# Substitutions in a nanobody modelled against sirohydrochlorin chelatase

An arginine flanked by acidic side chains marks a largely helical site on sirohydrochlorin chelatase from Campylobacterales, the target of the nanobody (VHH) described here. All structures were computed, as was every gain, loss or preservation of binding; nothing was measured.

Target sequence: MDKKIGIILVAHGSKHKKSNDEFIQLCDSIRVENLDKFDFIEHAFLEFEEPTIEMAIKSVHERSIDNVSVYPYFLNSGKHVSVDLPFIISEVETLYPSMKIELLNHFGSSKSILSIISSDLEAVL

Starting nanobody: QVQLVESGGGLVQAGGSLRLSCAASGFTISNALLAWYRQAPGKEREWVAAILTVNGELKYADSVKGRFTISRDNAKNTVYLQMNSLKPEDTAVYYCYVYTGGSYWGQGTQVTVSA

The two are predicted to dock like this:
């Protein structure tokens, strides 16, 4: 049996529903186009909205997936990326010791960010 | 508890049409991401069509745009794929996929398009 791999896409979350809906819609598109490579793609919020990161990891664990990568949908390496997420992950690993949870580099650190911005700016021309 | 059952597959000549159904039980489809995937022998599974969760936006793979239509009937708790102008390249096992608090897959239905 091949090793199952789960992805959790994490955003900060917002009290403003439109912001959360934008993230959910992006996650739907990511799921549609990437489920040929990953067994499960979940989403979660750090604050203000459910599911929480703990709820998403619990859902993955209940499906017998022990290898999870957490992808932070954040632009910059603020306190949430550098402190809060690592802390939450370490707490969850205590609750689910069979799981191996990897924190990926955040979206804003992607080498592709320059290309994305440059392409969008060309619309001005 | 959650179950997805596909039906409507079969053998059809090129240029023909088929309508696939996916009946869901154990949850309602009204607040879910709904999709169809397909897998041909010796190839990787590929996405075909989707209805997104938030706004019900419809998305299609380039290879099926204009020929396939995804739809749903919330009263029957069922997702459909209308496949028109079928080509031999559309031959595959078609899988229903639902995301609602987790990922769920159907067992698949065979579609075979003869020249």

Numbering is sequential along each chain, without an antibody scheme. That arginine, target Arg31, shares a helix with Asp21, Ile24, Gln25, Asp28, Ser29, Val32 and Glu33. Nearby on the target lie loop residues Leu35 and Asp36, strand residues Phe40 and Glu42, and helical Arg63. Each variant was made from and compared with the reference, the best design at that point.

## 1. Ala50Ser + Val54Tyr

In CDR2, Ala50 lay against target Val32, and Val54 against target Asp21 and Ile24. With both substitutions in place, predicted binding fell sharply, and the starting design remained the reference. No reliable complex emerged. A hydroxyl beside a nonpolar valine or a bulky ring against the helix could have been responsible.

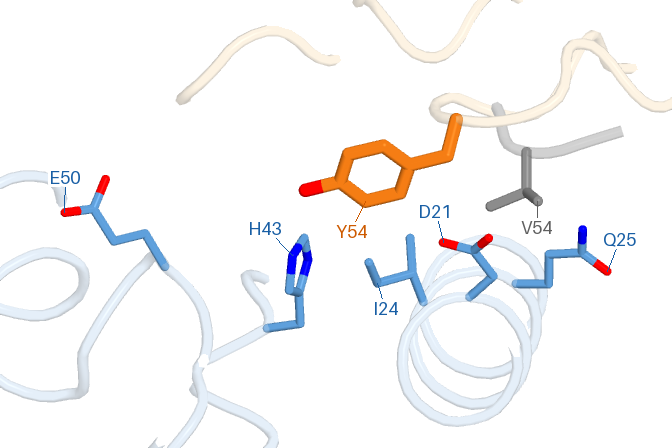
Val54Tyr near target Asp21, Ile24 and Gln25, with the old side chain gray, the new one orange and target residues blue. Here and below, any dashes link polar atoms that lie close in one sampled model; the text follows the consensus of the predictions, so the two can differ.

## 2. Thr53Arg + Gly102Glu + Ser103Thr

Thr53 in CDR2 hydrogen-bonded to target Asp28. In CDR3, Gly102 grazed target Glu42 and Arg63, while Ser103 rested on target Phe40. The variant was predicted to bind better and became the reference. Arg53 formed a salt bridge with target Asp28, despite the like charge of nearby Arg31, and Glu102 formed one with target Arg63. Thr103 made no lasting contact. The charge pairs plausibly outweighed lost hydrogen bonds to target Arg31, although no substitution was isolated.

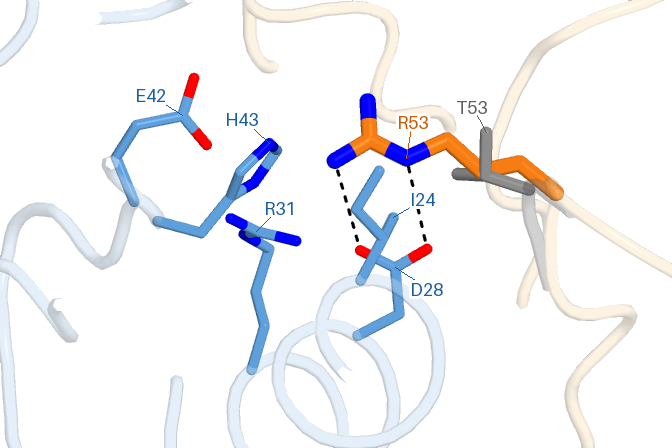
Thr53Arg beside target Asp28, Arg31 and Glu42.

## 3. Arg53Thr + Gly101Arg + Glu102Gly

Arg53 and Glu102 paired with target Asp28 and Arg63, respectively, and the backbone of Gly101 in CDR3 hydrogen-bonded to that same Arg63. These substitutions compromised predicted affinity and were discarded. Thr53 regained its hydrogen bonds to target Asp28, but both salt bridges vanished, as did one between binder Lys59 and target Glu33. Arg101 found no stable partner. The lost charge pairing was the likely cost.

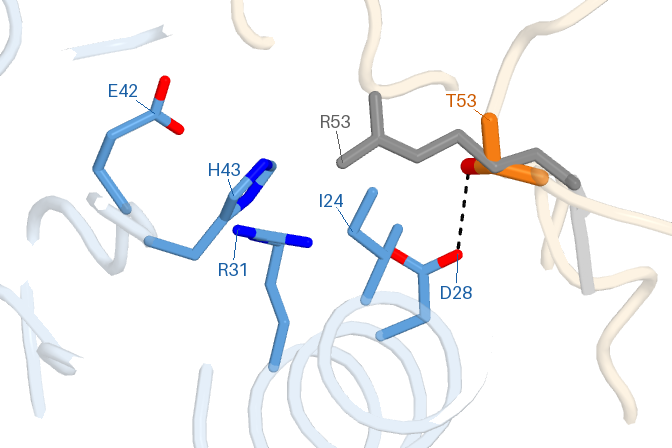
Arg53Thr beside target Asp28, Arg31 and Glu42.

## 4. Tyr99Ser

Tyr99 in CDR3 lay against target Arg31 and hydrogen-bonded to target Glu42. Relative to the reference, the serine variant was predicted to be the weaker binder and was dropped. Ser99 scarcely reached target Glu42 and no longer covered Arg31, suggesting that a hydroxyl on a short side chain could not replace the ring.

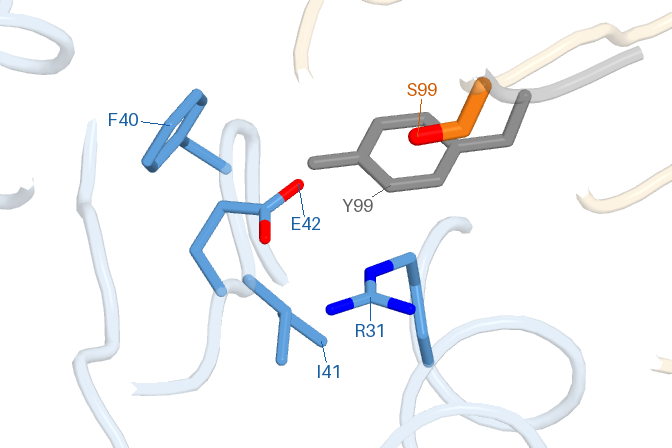
Tyr99Ser near target Arg31, Phe40 and Glu42.

## 5. Val54Gly

Val54 sat against target Asp21, Ile24 and Gln25. Following this substitution, the nanobody was expected to bind much more tightly, and the variant became the reference. Gly54 itself only brushed the target. However, the backbone of binder Arg53 gained a hydrogen bond to target Asp28, binder Leu33 met target Arg31, and framework Arg45 formed a salt bridge with target Asp36. Removing the branched side chain may have let CDR2 settle more favorably on the helix.

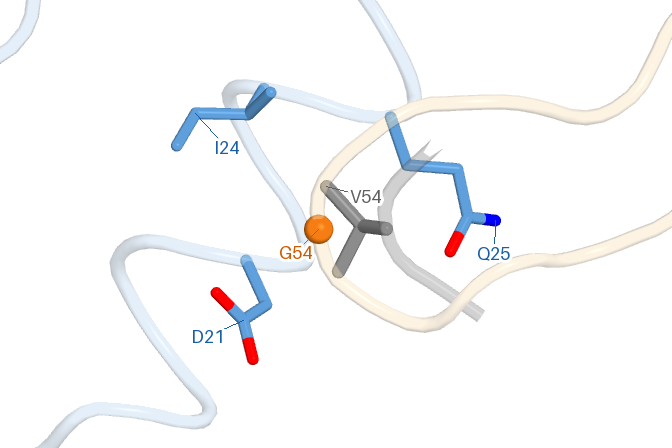
Val54Gly facing target Asp21, Ile24 and Gln25.

## 6. Tyr99Phe

Tyr99 now contacted target Arg31, Phe40 and Glu42, hydrogen-bonding to the last. When phenylalanine replaced it, the nanobody was predicted to bind about equally well, and the reference was retained. Phe99 kept the packing without the hydrogen bond, implying that the ring mattered more than its hydroxyl.

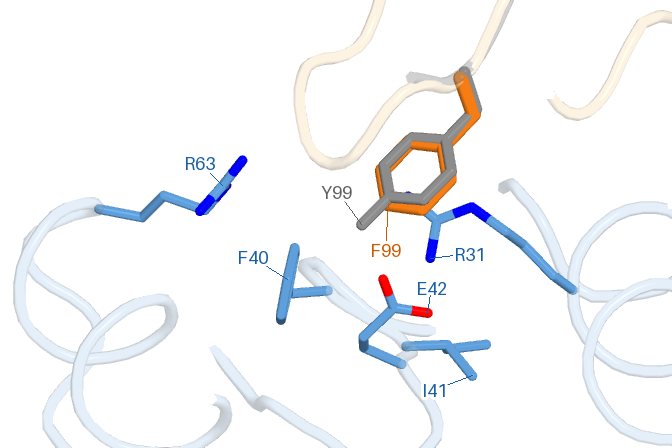
Tyr99Phe among target Arg31, Phe40 and Glu42.

## 7. Arg53Thr + Gly54Val + Tyr99Ser

Arg53 formed salt bridges with target Asp28 and Glu42, Gly54 skimmed the helix, and Tyr99 covered target Arg31, Phe40 and Glu42. With all three replaced, computed binding dropped steeply, and the variant was rejected. It could not be placed on the target with confidence. Valine at 54 and serine at 99 had each been unfavorable in single comparisons, and losing the arginine probably compounded their effects.

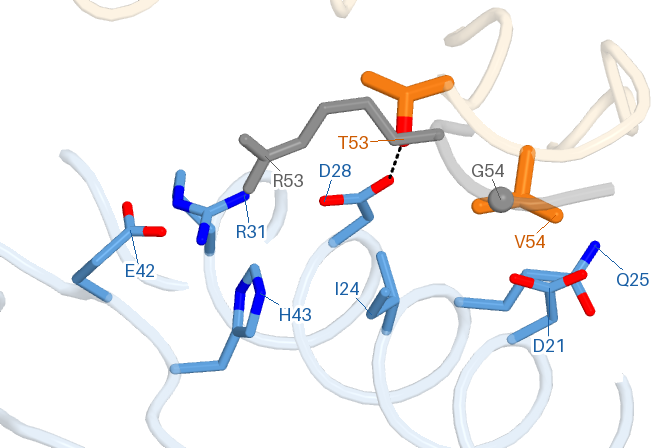
Arg53Thr + Gly54Val near target Ile24, Gln25, Asp28 and Glu42.

## 8. Leu52Pro + Gly54Leu + Tyr97Phe

Leu52 in CDR2 rested on target Gln25 and Asp28, Gly54 made only glancing contact, and Tyr97 in CDR3 lay against target Leu35. The variant was modelled as binding worse and was not kept. Phe97 preserved its contact, but Pro52 lost target Asp28, and Leu54 pressed against target Asp21 and Ile24. Binder Arg53 shifted toward target Ile24 and Gln25, giving up Glu42, and the salt bridge from binder Arg45 to target Asp36 broke. A reshaped CDR2 was the likeliest cause.

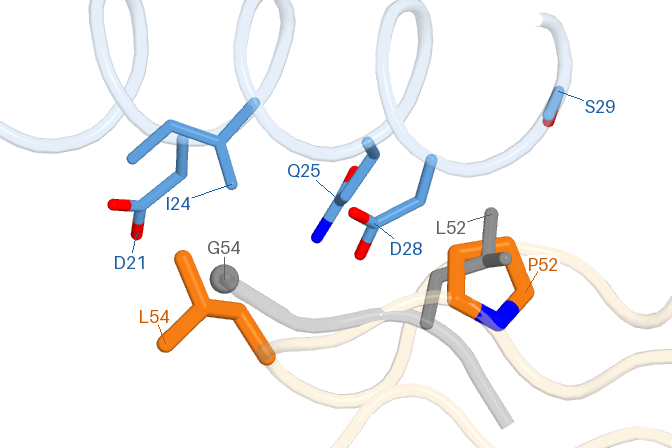
Leu52Pro + Gly54Leu along target Asp21, Ile24, Gln25 and Asp28.

## 9. Arg53Leu

Arg53 linked target Asp28 and Glu42 while lying close to target Arg31. Leucine severely compromised predicted affinity and was not adopted. The calculation gave no dependable binding geometry. This single substitution supported a central role for the arginine, presumably because leucine offers neither charge nor side-chain hydrogen bonds to the two carboxylates.

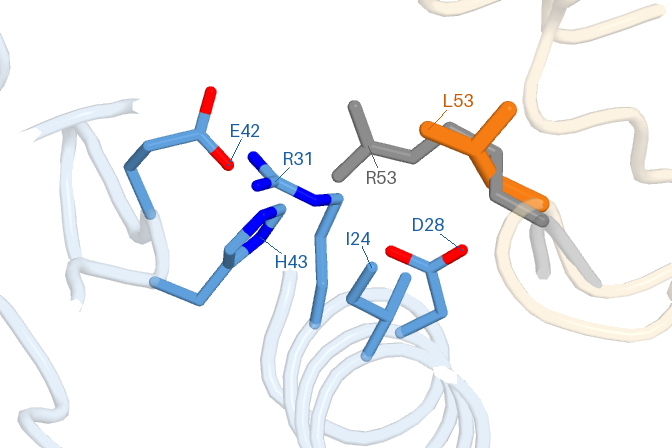
Arg53Leu, laid onto the earlier design's pose, near target Asp28, Arg31 and Glu42.

## 10. Tyr99His

The ring of Tyr99 spanned target Arg31, Phe40 and Glu42. Against the reference, the histidine variant was the weaker predicted binder and was set aside. His99 hydrogen-bonded to target Arg31 and Glu42 but no longer packed against Phe40 or Glu42. Polar bonds from a smaller ring apparently did not make up for the lost coverage.

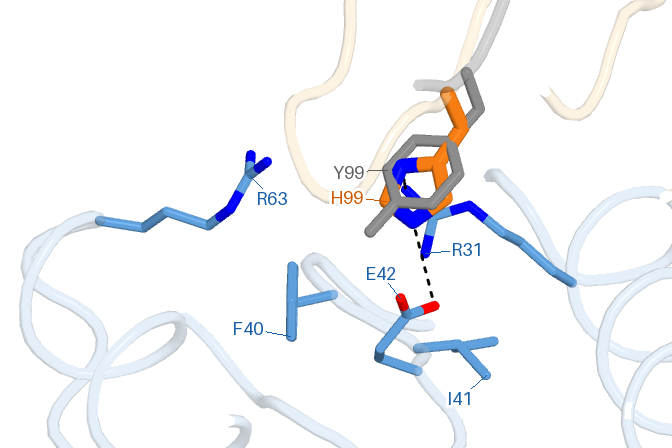
Tyr99His among target Arg31, Phe40 and Glu42.

## 11. Leu52Lys

Leu52 lay across target Gln25 and Asp28. After its replacement by lysine, the nanobody was expected to bind less tightly, so leucine stayed. Lys52 kept both contacts and hydrogen-bonded to target Ser29, but formed no salt bridge with Asp28, while binder Glu57 lost its hydrogen bond to target Gln25. Placing an unpaired charge in the interface may have been costly.

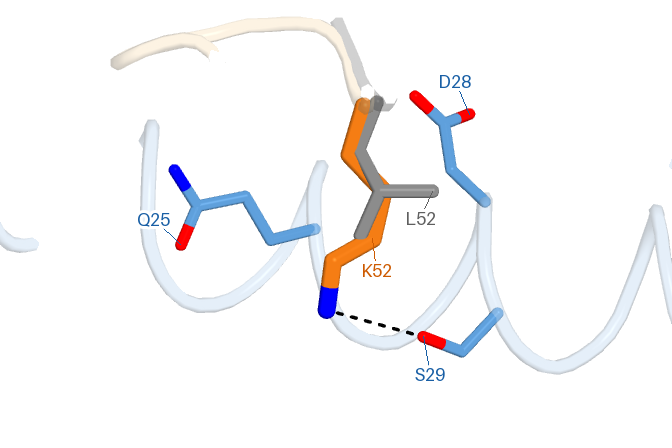
Leu52Lys against target Gln25, Asp28 and Ser29.

## 12. Leu52Tyr

Here tyrosine replaced the same leucine over target Gln25 and Asp28. With this substitution, the nanobody was predicted to bind worse, leaving the reference unchanged. Tyr52 extended to target Ser29, while binder Lys59 lost both its contact with that serine and its salt bridge to target Glu33. The ring probably displaced a useful neighbor.

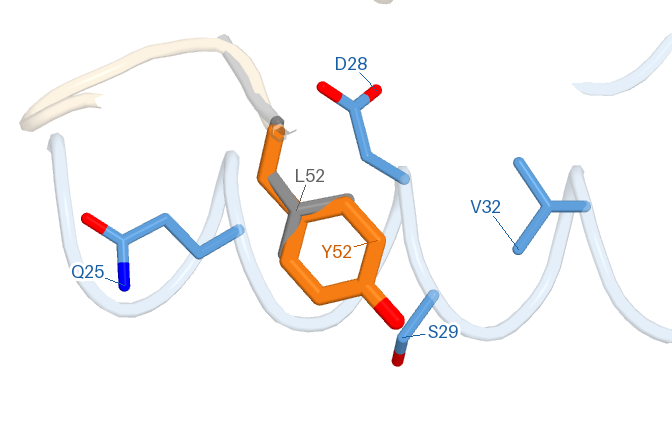
Leu52Tyr against target Gln25, Asp28, Ser29 and Val32.

## 13. Gly54Val + Tyr99Leu

Gly54 lightly touched target Lys17, Asp21 and Ile24, and Tyr99 contacted target Arg31, Phe40 and Glu42. With both exchanged, predicted binding fell markedly, and neither substitution was carried forward. Val54 returned to the helix, and the contacts gained in variant 5 disappeared. Leu99 touched only target Arg31. The valine alone might have explained much of the decline, so the leucine's share remained uncertain.

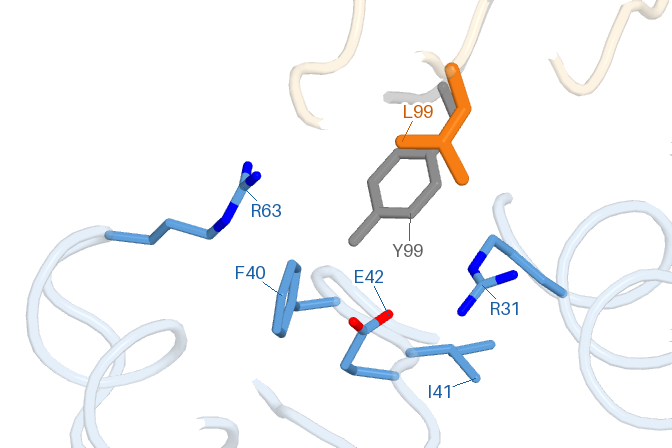
Tyr99Leu near target Arg31, Phe40 and Glu42.

## 14. Leu33Phe + Leu52Gly

Leu33 in CDR1 nestled against target Asp28, Arg31 and Val32, with Leu52 alongside on target Gln25 and Asp28. The variant was computed to bind far worse and was abandoned. Its position on the target was unresolved. Crowding by phenylalanine, a cavity left by glycine, or both could have spoiled the fit.

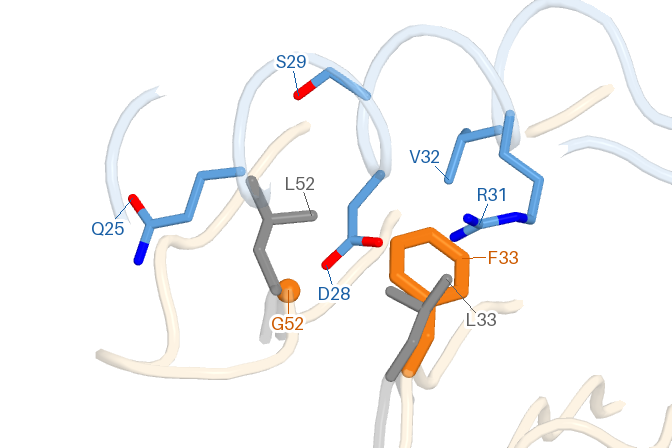
Leu33Phe + Leu52Gly near target Gln25, Asp28, Arg31 and Val32.

## 15. Asn55Gly + Tyr99Trp

Asn55 in CDR2 hydrogen-bonded to target Gln25, while Tyr99 covered target Arg31 and Phe40 and hydrogen-bonded to Glu42. The pair boosted predicted affinity and entered the reference. Trp99 retained those interactions with a larger ring. Gly55 largely released target Gln25, which lost its hydrogen bond to binder Glu57 but gained one to the backbone of binder Gly54. A broader aromatic face or a more pliable CDR2 could have supplied the benefit.

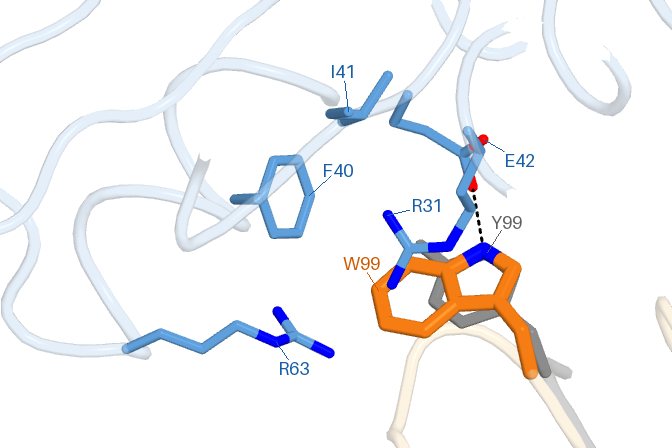
Tyr99Trp among target Arg31, Phe40 and Glu42.

## 16. Leu52His + Trp99Tyr

Leu52 still rested on target Gln25 and Asp28, and Trp99 engaged target Arg31, Phe40 and Glu42. Compared with the reference, this variant was predicted to be the weaker binder and was not retained. His52 added hydrogen bonds to target Ser29 and the Gln25 backbone, and Tyr99 resumed its earlier contacts. The contacts did not explain the decline, and either substitution could have contributed.

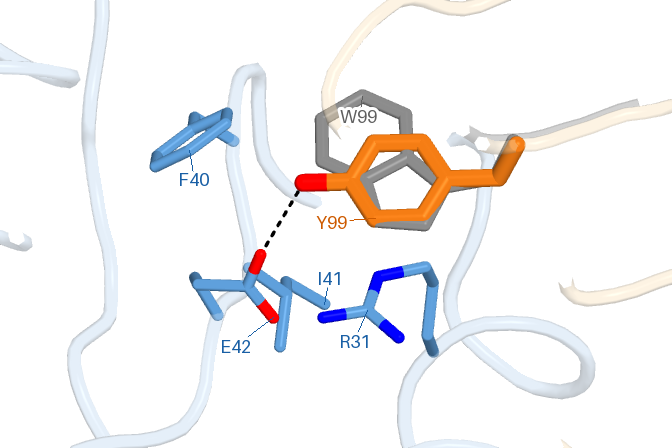
Trp99Tyr among target Arg31, Phe40 and Glu42.

## Final design and preferences of the site

Variant 15 was the best overall, with a confidently modelled interface and far better predicted binding than the start. It carried Thr53Arg + Val54Gly + Asn55Gly + Tyr99Trp + Gly102Glu + Ser103Thr.

Final nanobody: QVQLVESGGGLVQAGGSLRLSCAASGFTISNALLAWYRQAPGKEREWVAAILRGGGELKYADSVKGRFTISRDNAKNTVYLQMNSLKPEDTAVYYCYVWTGETYWGQGTQVTVSA

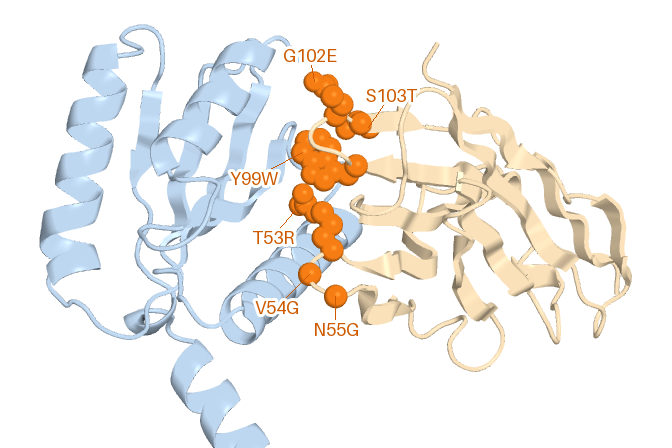
The final complex, with the target pale blue, the binder pale orange and side chains that differ from the start as orange spheres.

The predictions favored arginine at binder position 53, bridging target Asp28 and Glu42, and glycine beside it at 54, where the helix seemed to disfavor bulk. At 99 they favored a large aromatic ring over target Arg31 and Phe40. Phenylalanine matched tyrosine there, while tryptophan appeared in the best design together with Gly55. Leucine remained preferred at 52, over target Gln25 and Asp28.

Further support in the model came from binder Glu102, Lys59 and Arg45, paired with target Arg63, Glu33 and Asp36, respectively. Binder Leu33, Tyr37, Trp47, Tyr97 and Trp105 covered the nonpolar patch at target Val32 and Leu35. None of these residues was tested alone.

The predictions argued against leucine at 53, valine or bulkier residues at 54, serine or histidine at 99, and lysine or tyrosine at 52. They favored matched charges and well-fitted packing over extra hydrogen bonds gained at the expense of either.